# Substitutions in a minibinder against a bacterial PHP domain-containing protein

The target was a bacterial PHP domain-containing protein, or possibly one domain of it, with the sequence: MLIDLHVHTAVSSPCSQIDPIQLIKVASTTALDAICVTEHEETEGAEVAWRLGTESGFPVLRGIEIYTDLGDVLLFGPARSSYPTRTPFCELLAEVRESGGVLILCHPCRGAHDLFDTMKPETADFLLSNIDAVETRNGGTTPVANGTAEAMAARYGLPGVGGSDAHFLMQLGRCLTIFERDINGEDDLVREIKAGRCRAVSASEIEQNVMPEFRRL

The starting design was a 92-residue minibinder with the sequence: RIMTLEELLSEAKDIAKEFFEENPEMPFADELLEAMEDFAEENSETGRDDIENVPFRSSPKSFLFFLLMEIIALNDELYDTAEEILETLANQ

The site consisted largely of target loops. From helix 3 of the binder, Phe65, Phe66 and Met69 gathered around target Phe168, with Phe66 also reaching target Met170, and Met69 reaching target Cys15 and His167. Binder Glu70 formed a hydrogen bond with target Gln171 and a salt bridge with Arg174. From helix 4, Asp76 and Tyr79 met the target loop running from Arg110 to Ala112, and Asp76 also hydrogen-bonded to target Thr142.

Nothing was measured: every structure was predicted, and every binding outcome was inferred from those predictions. Each mutant was made from the running best and compared with it.

## 1. D50Y

With D50Y, in helix 2, predicted affinity rose sharply. Asp50 had made no consistent contact, whereas Tyr50 lay against target Phe168 and Met170. An aromatic ring probably suited these nonpolar side chains much better than a short carboxylate. Binder Asn53 also gained contact with target Phe214, and the mutant became the running best.

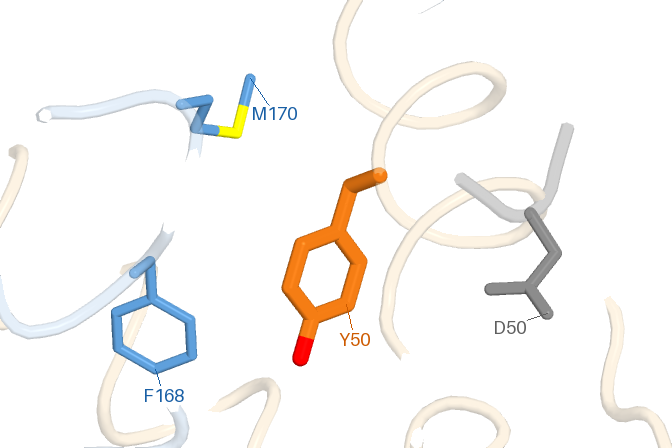
D50Y with target Phe168 and Met170, the old binder laid onto the new pose; in close-ups, old side chains are gray, new ones orange and target residues blue. Each close-up shows one of several predicted models, with close polar atoms joined by dashes; only those that persist from model to model count as bonds in the text.

## 2. Y50F

The Y50F mutant was expected to be a weaker binder. Phe50 kept the contact with target Met170 but lost that with Phe168, and new hydrogen bonds from binder Ser62 and Tyr79 to target Gln17 and Arg110, respectively, did not compensate. The hydroxyl may have helped to position the ring, and Tyr50 was retained.

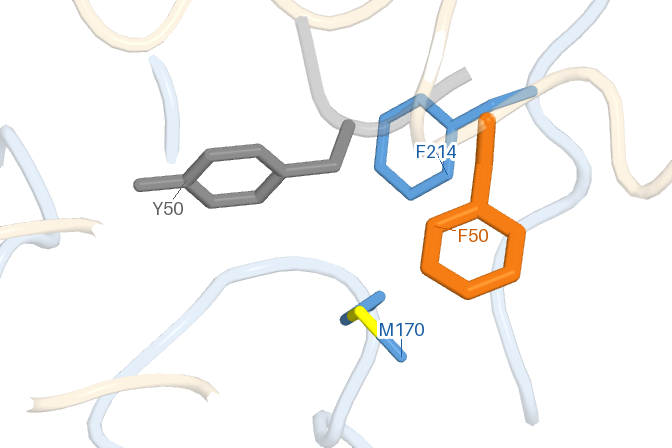
Y50F with target Met170 and Phe214, the old binder laid onto the new pose.

## 3. F56H and F66Y

When F56H, in a loop, was combined with F66Y, in helix 3, the modelled interface deteriorated. His56 lost the marginal contact of Phe56 with target Gln17, while Tyr66 still rested on target Phe168 and Met170. A hydroxyl may have been unwelcome beside this nonpolar patch, but the effects could not be separated. Neither substitution was kept.

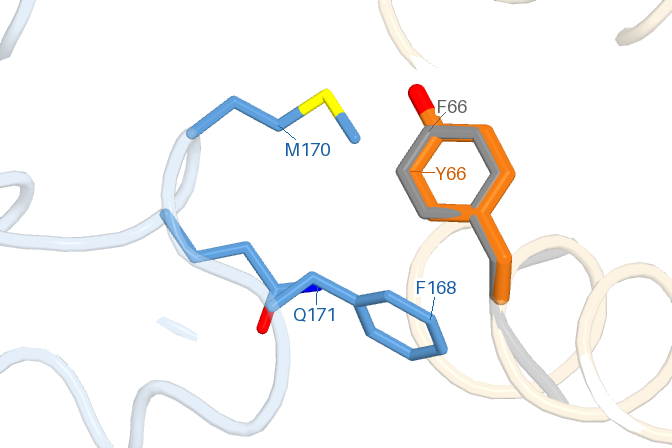
F66Y with target Phe168, Met170 and Gln171.

## 4. L86Y

The predicted effect of L86Y, in helix 4, was negative. Leu86 had only grazed target Cys15, whereas Tyr86 packed against it and hydrogen-bonded to its backbone. These added contacts did not explain the result, and leucine stayed.

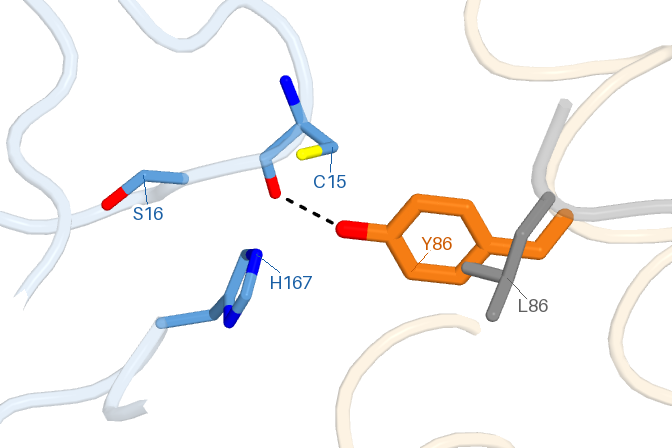
L86Y with target Cys15, Ser16 and His167.

## 5. M69Q and D76L

Together, M69Q and D76L caused a steep fall in predicted affinity. Met69 had lain against target Cys15, His167 and Phe168, while Asp76 had hydrogen-bonded to target Thr142 and the backbone of Gly111 and Ala112. The mutant could not be placed reliably on the target, leaving its contacts unknown. Putting an amide in a largely nonpolar setting and a hydrocarbon in a polar one could each have contributed, and both substitutions were discarded.

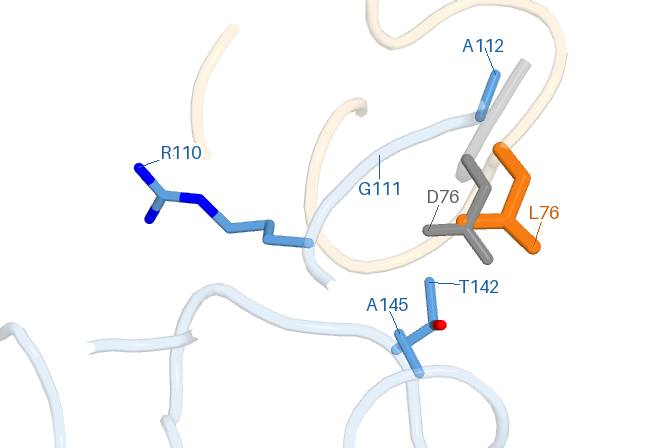
D76L with target Arg110, Gly111, Ala112, Thr142 and Ala145.

## 6. M69H and I72E

The helix 3 pair M69H and I72E left predicted affinity essentially unchanged. His69 preserved packing against target His167 and Phe168, though not Cys15, and Glu72, like Ile72, only skimmed the target. Elsewhere, binder Tyr50 replaced Asn53 against target Phe214, binder Phe56 reached target Phe168, and binder Ser62 hydrogen-bonded to target Gln17. A histidine ring could apparently supply much of the packing of methionine, although offsetting effects remained possible. The pair was not carried forward.

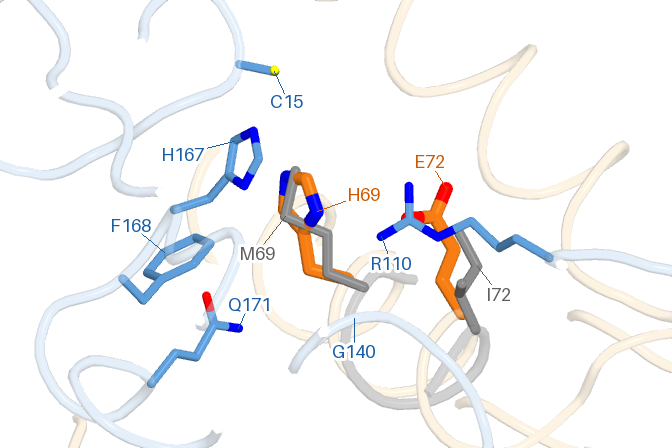
M69H and I72E with target Cys15, Arg110, Gly140, His167, Phe168 and Gln171.

## 7. D76I

With D76I alone, the modelled interface deteriorated severely. Ile76 touched target Gly111 and Ala112 but made none of the hydrogen bonds of aspartate, and the contact with target Thr142 disappeared. A new hydrogen bond between binder Tyr79 and target Arg110 did not make up the loss. These target loops appeared to need a polar partner, which a branched hydrocarbon could not provide, and Asp76 remained.

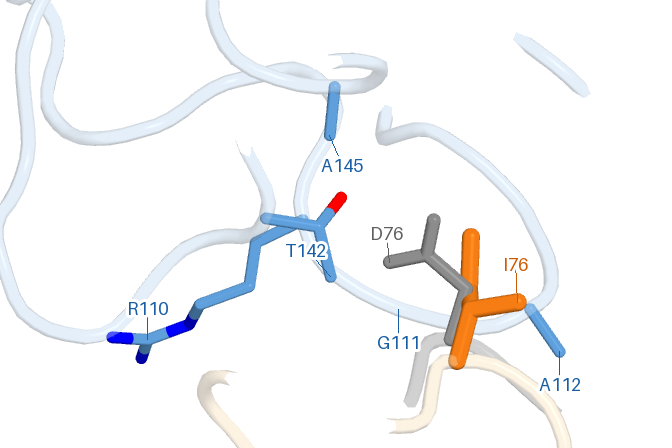
D76I with target Arg110, Gly111, Ala112, Thr142 and Ala145.

## 8. N53E and M69D

The mutant carrying N53E and M69D was expected to be a much weaker binder. In helix 2, Glu53 maintained the contact with target Phe214. Asp69 still met target His167 and gained a hydrogen bond to Gln171, but lost Cys15 and Phe168; binder Tyr50 also parted from target Phe168. A short, charged side chain beside that aromatic ring was a plausible cause, although it was not tested alone. Both substitutions were dropped.

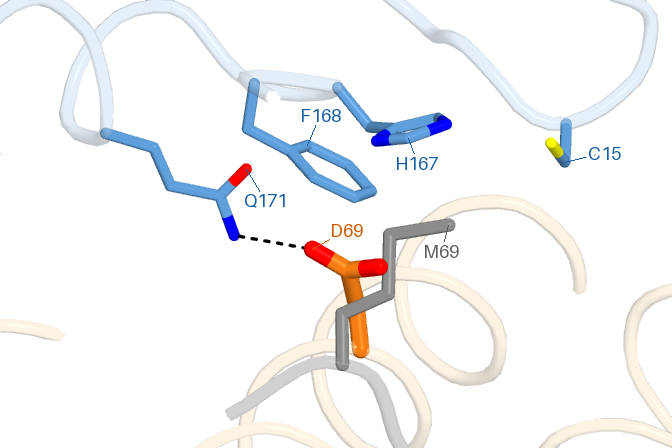
M69D with target Cys15, His167, Phe168 and Gln171.

## 9. F56Y

The loop substitution F56Y lowered predicted affinity. Tyr56 brushed target Gln17 just as Phe56 had, so the contacts offered no explanation. The running best was unchanged.

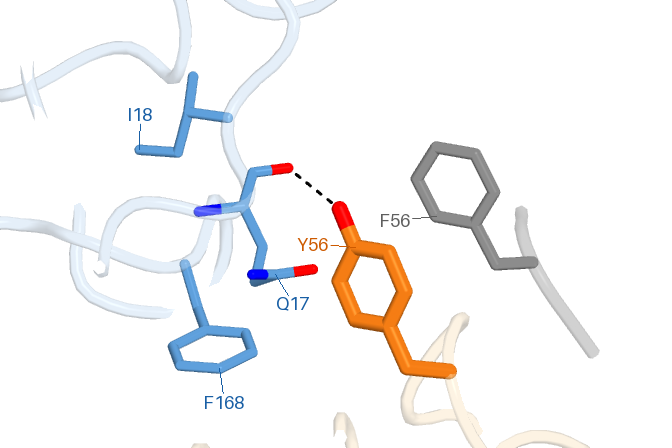
F56Y with target Gln17, Ile18 and Phe168, the old binder laid onto the new pose.

## 10. F56E

At the same position, F56E had a positive predicted effect. Glu56 gave up the slight contact with target Gln17 and found no consistent partner. Farther away, binder Tyr79 reached target His113, and binder Asp76 packed against target Ala112, bonding to its backbone through the side chain instead of the main chain. A carboxylate may have suited a loosely engaged loop position better than a ring, though the local contacts did not establish this. The mutant became the running best.

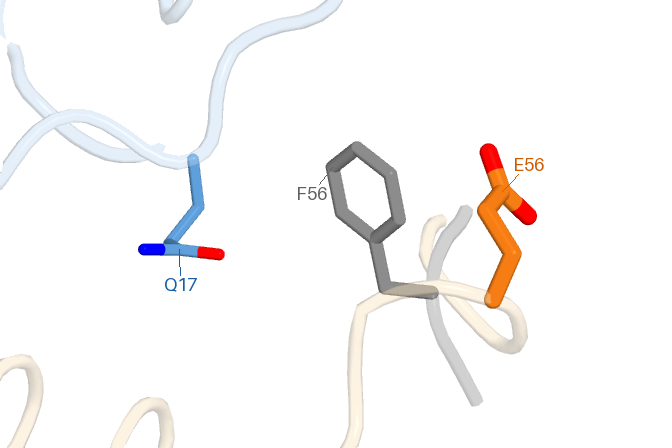
F56E with target Gln17.

## 11. G47I and R57F

With G47I in helix 2 and R57F in the loop, the modelled interface improved. Neither glycine nor isoleucine at position 47 engaged the target consistently. Arg57 had hydrogen-bonded to the backbone of target Gln17, whereas Phe57 lay against target Phe168. In helix 2, Asp49 gained contact with target Arg215, Tyr50 reached target Leu169, and Asn53 hydrogen-bonded to the backbone of target Phe214. Binder Met69, however, lost target Cys15, and binder Asp76 lost its hydrogen bond to target Gly111.

Phe57 may have extended the aromatic cluster, while replacing glycine may have steadied the helix, but neither substitution was isolated. Both entered the running best.

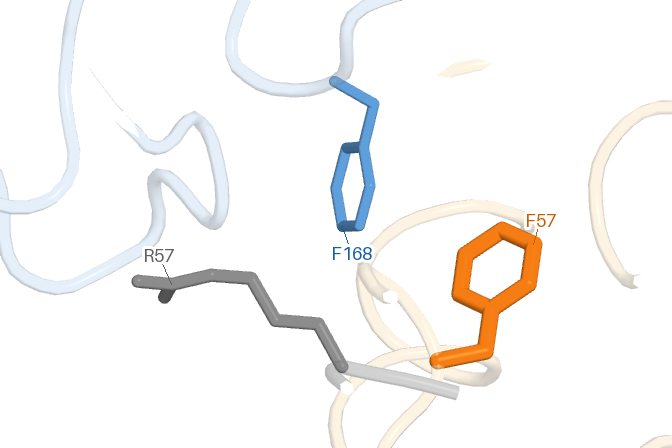
R57F with target Phe168, the old binder laid onto the new pose.

## 12. N53W and D76L

Combining N53W with D76L had a strongly negative predicted effect. Trp53 touched target Phe214 and Arg216 but lacked the hydrogen bond that asparagine had made to the Phe214 backbone. Leu76 retained only packing against target Thr142, losing its hydrogen bonds and its contact with Gly111 and Ala112. Binder Ile72 also left target Arg110. The resemblance to D76I implicated position 76 without excluding a cost at 53, and neither substitution was kept.

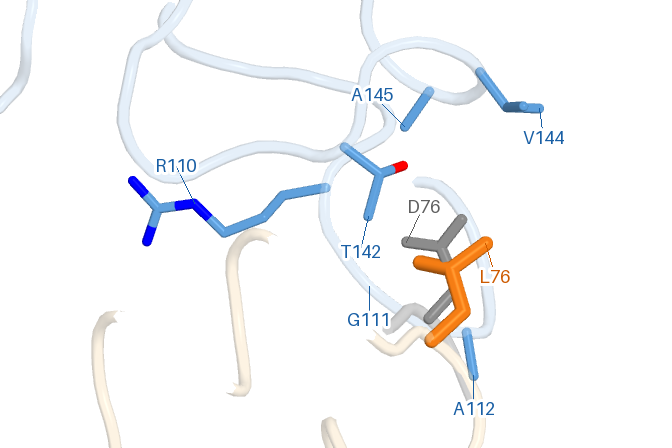
D76L with target Arg110, Gly111, Ala112, Thr142, Val144 and Ala145.

## 13. I72K

After I72K, predicted affinity stayed about level. Ile72 had rested against target Arg110, while Lys72 only grazed target Gly140 and Thr142. Binder Asp76 regained its hydrogen bond to target Gly111, but binder Glu56 and Tyr79 lost contacts that they made in the running best with target Phe168 and His113, respectively. As with I72E, the position seemed to tolerate charge. Isoleucine was retained.

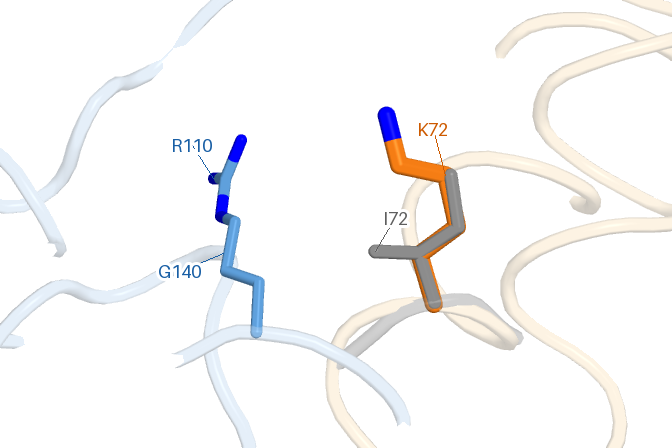
I72K with target Arg110 and Gly140.

## 14. D80S

The predicted effect of D80S, in helix 4, was neutral. Asp80 had hydrogen-bonded to target His113, and Ser80 made no lasting contact. That bond probably contributed little, perhaps because water could satisfy both partners. The substitution was not adopted.

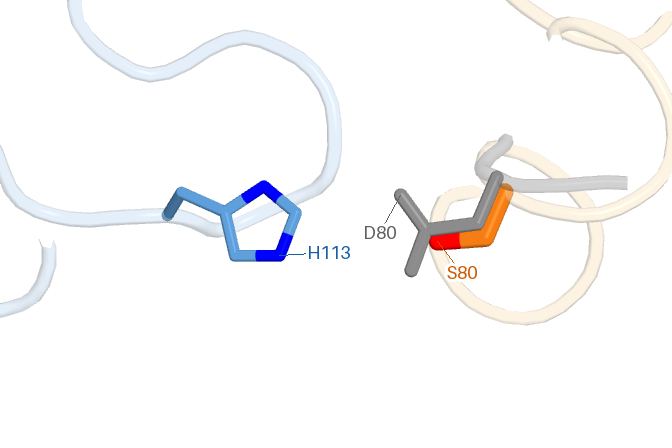
D80S with target His113.

## 15. L74I

The L74I mutant was expected to bind about as well as the running best. Both isomers made only glancing contact from helix 3 with target Thr142, so the change in branching presumably mattered little. Leu74 stayed.

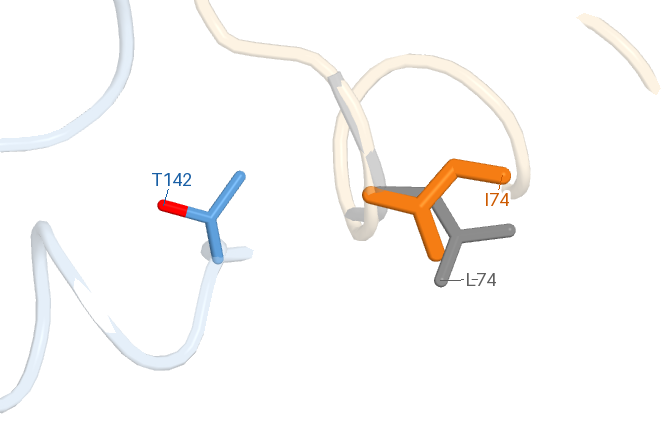
L74I with target Thr142.

## 16. F66E

With F66E, predicted affinity fell drastically. Phe66 had covered target Phe168 and Met170, and no dependable binding arrangement emerged for the mutant. Glutamate probably both removed that packing and brought a charge to a nonpolar surface. Phenylalanine was kept.

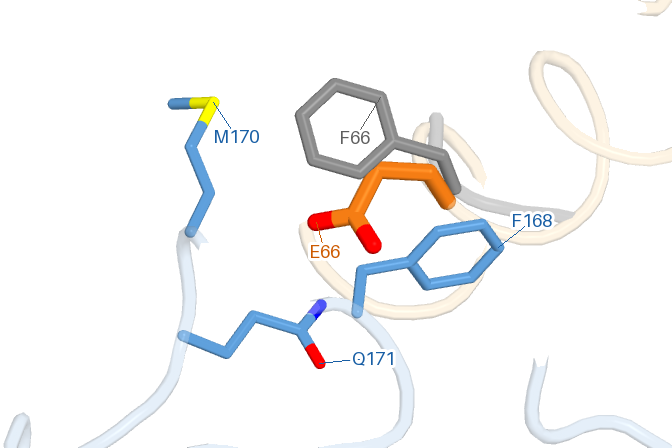
F66E with target Phe168, Met170 and Gln171, the mutant laid onto the earlier design's pose.

## The final design and the preferences of the target

Mutant 11 ranked highest overall. It carried G47I, D50Y, F56E and R57F, had a confidently modelled interface, and was expected to be a much stronger binder than the starting design.

Its sequence was: RIMTLEELLSEAKDIAKEFFEENPEMPFADELLEAMEDFAEENSETIRDYIENVPEFSSPKSFLFFLLMEIIALNDELYDTAEEILETLANQ

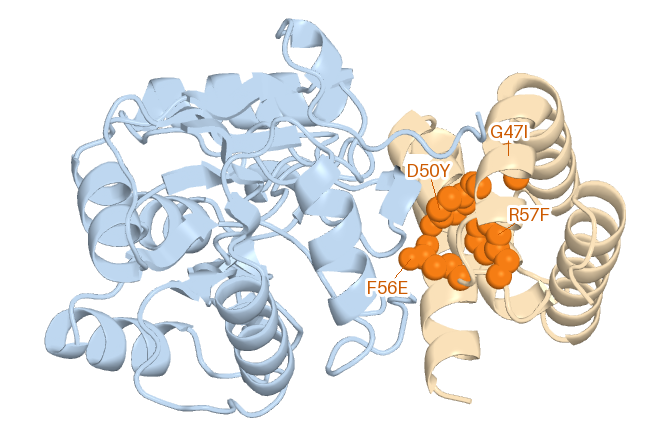
The whole final complex, with the target pale blue, the binder pale orange and side chains that differ from the start as orange spheres.

The predictions favored aromatic and other nonpolar side chains around target Phe168, Leu169, Met170 and Phe214. On the binder, tyrosine outranked both aspartate and phenylalanine at 50, and phenylalanine far outranked glutamate at 66. Phe57 and Met69 joined this cluster, although their support came only from paired substitutions, one of which suggested that histidine could serve at 69. In the binder loop, glutamate was preferred to phenylalanine or tyrosine at 56.

Against target Gly111, Ala112 and Thr142, the predictions favored a hydrogen-bonding aspartate at binder position 76. Binder Glu70 and Tyr79 also remained at the interface but were never varied, while positions 72, 74 and 80 tolerated the substitutions tried. The changes to avoid, given the largest predicted losses, were an aliphatic residue at 76 and a carboxylate at 66 or, less certainly, at 69.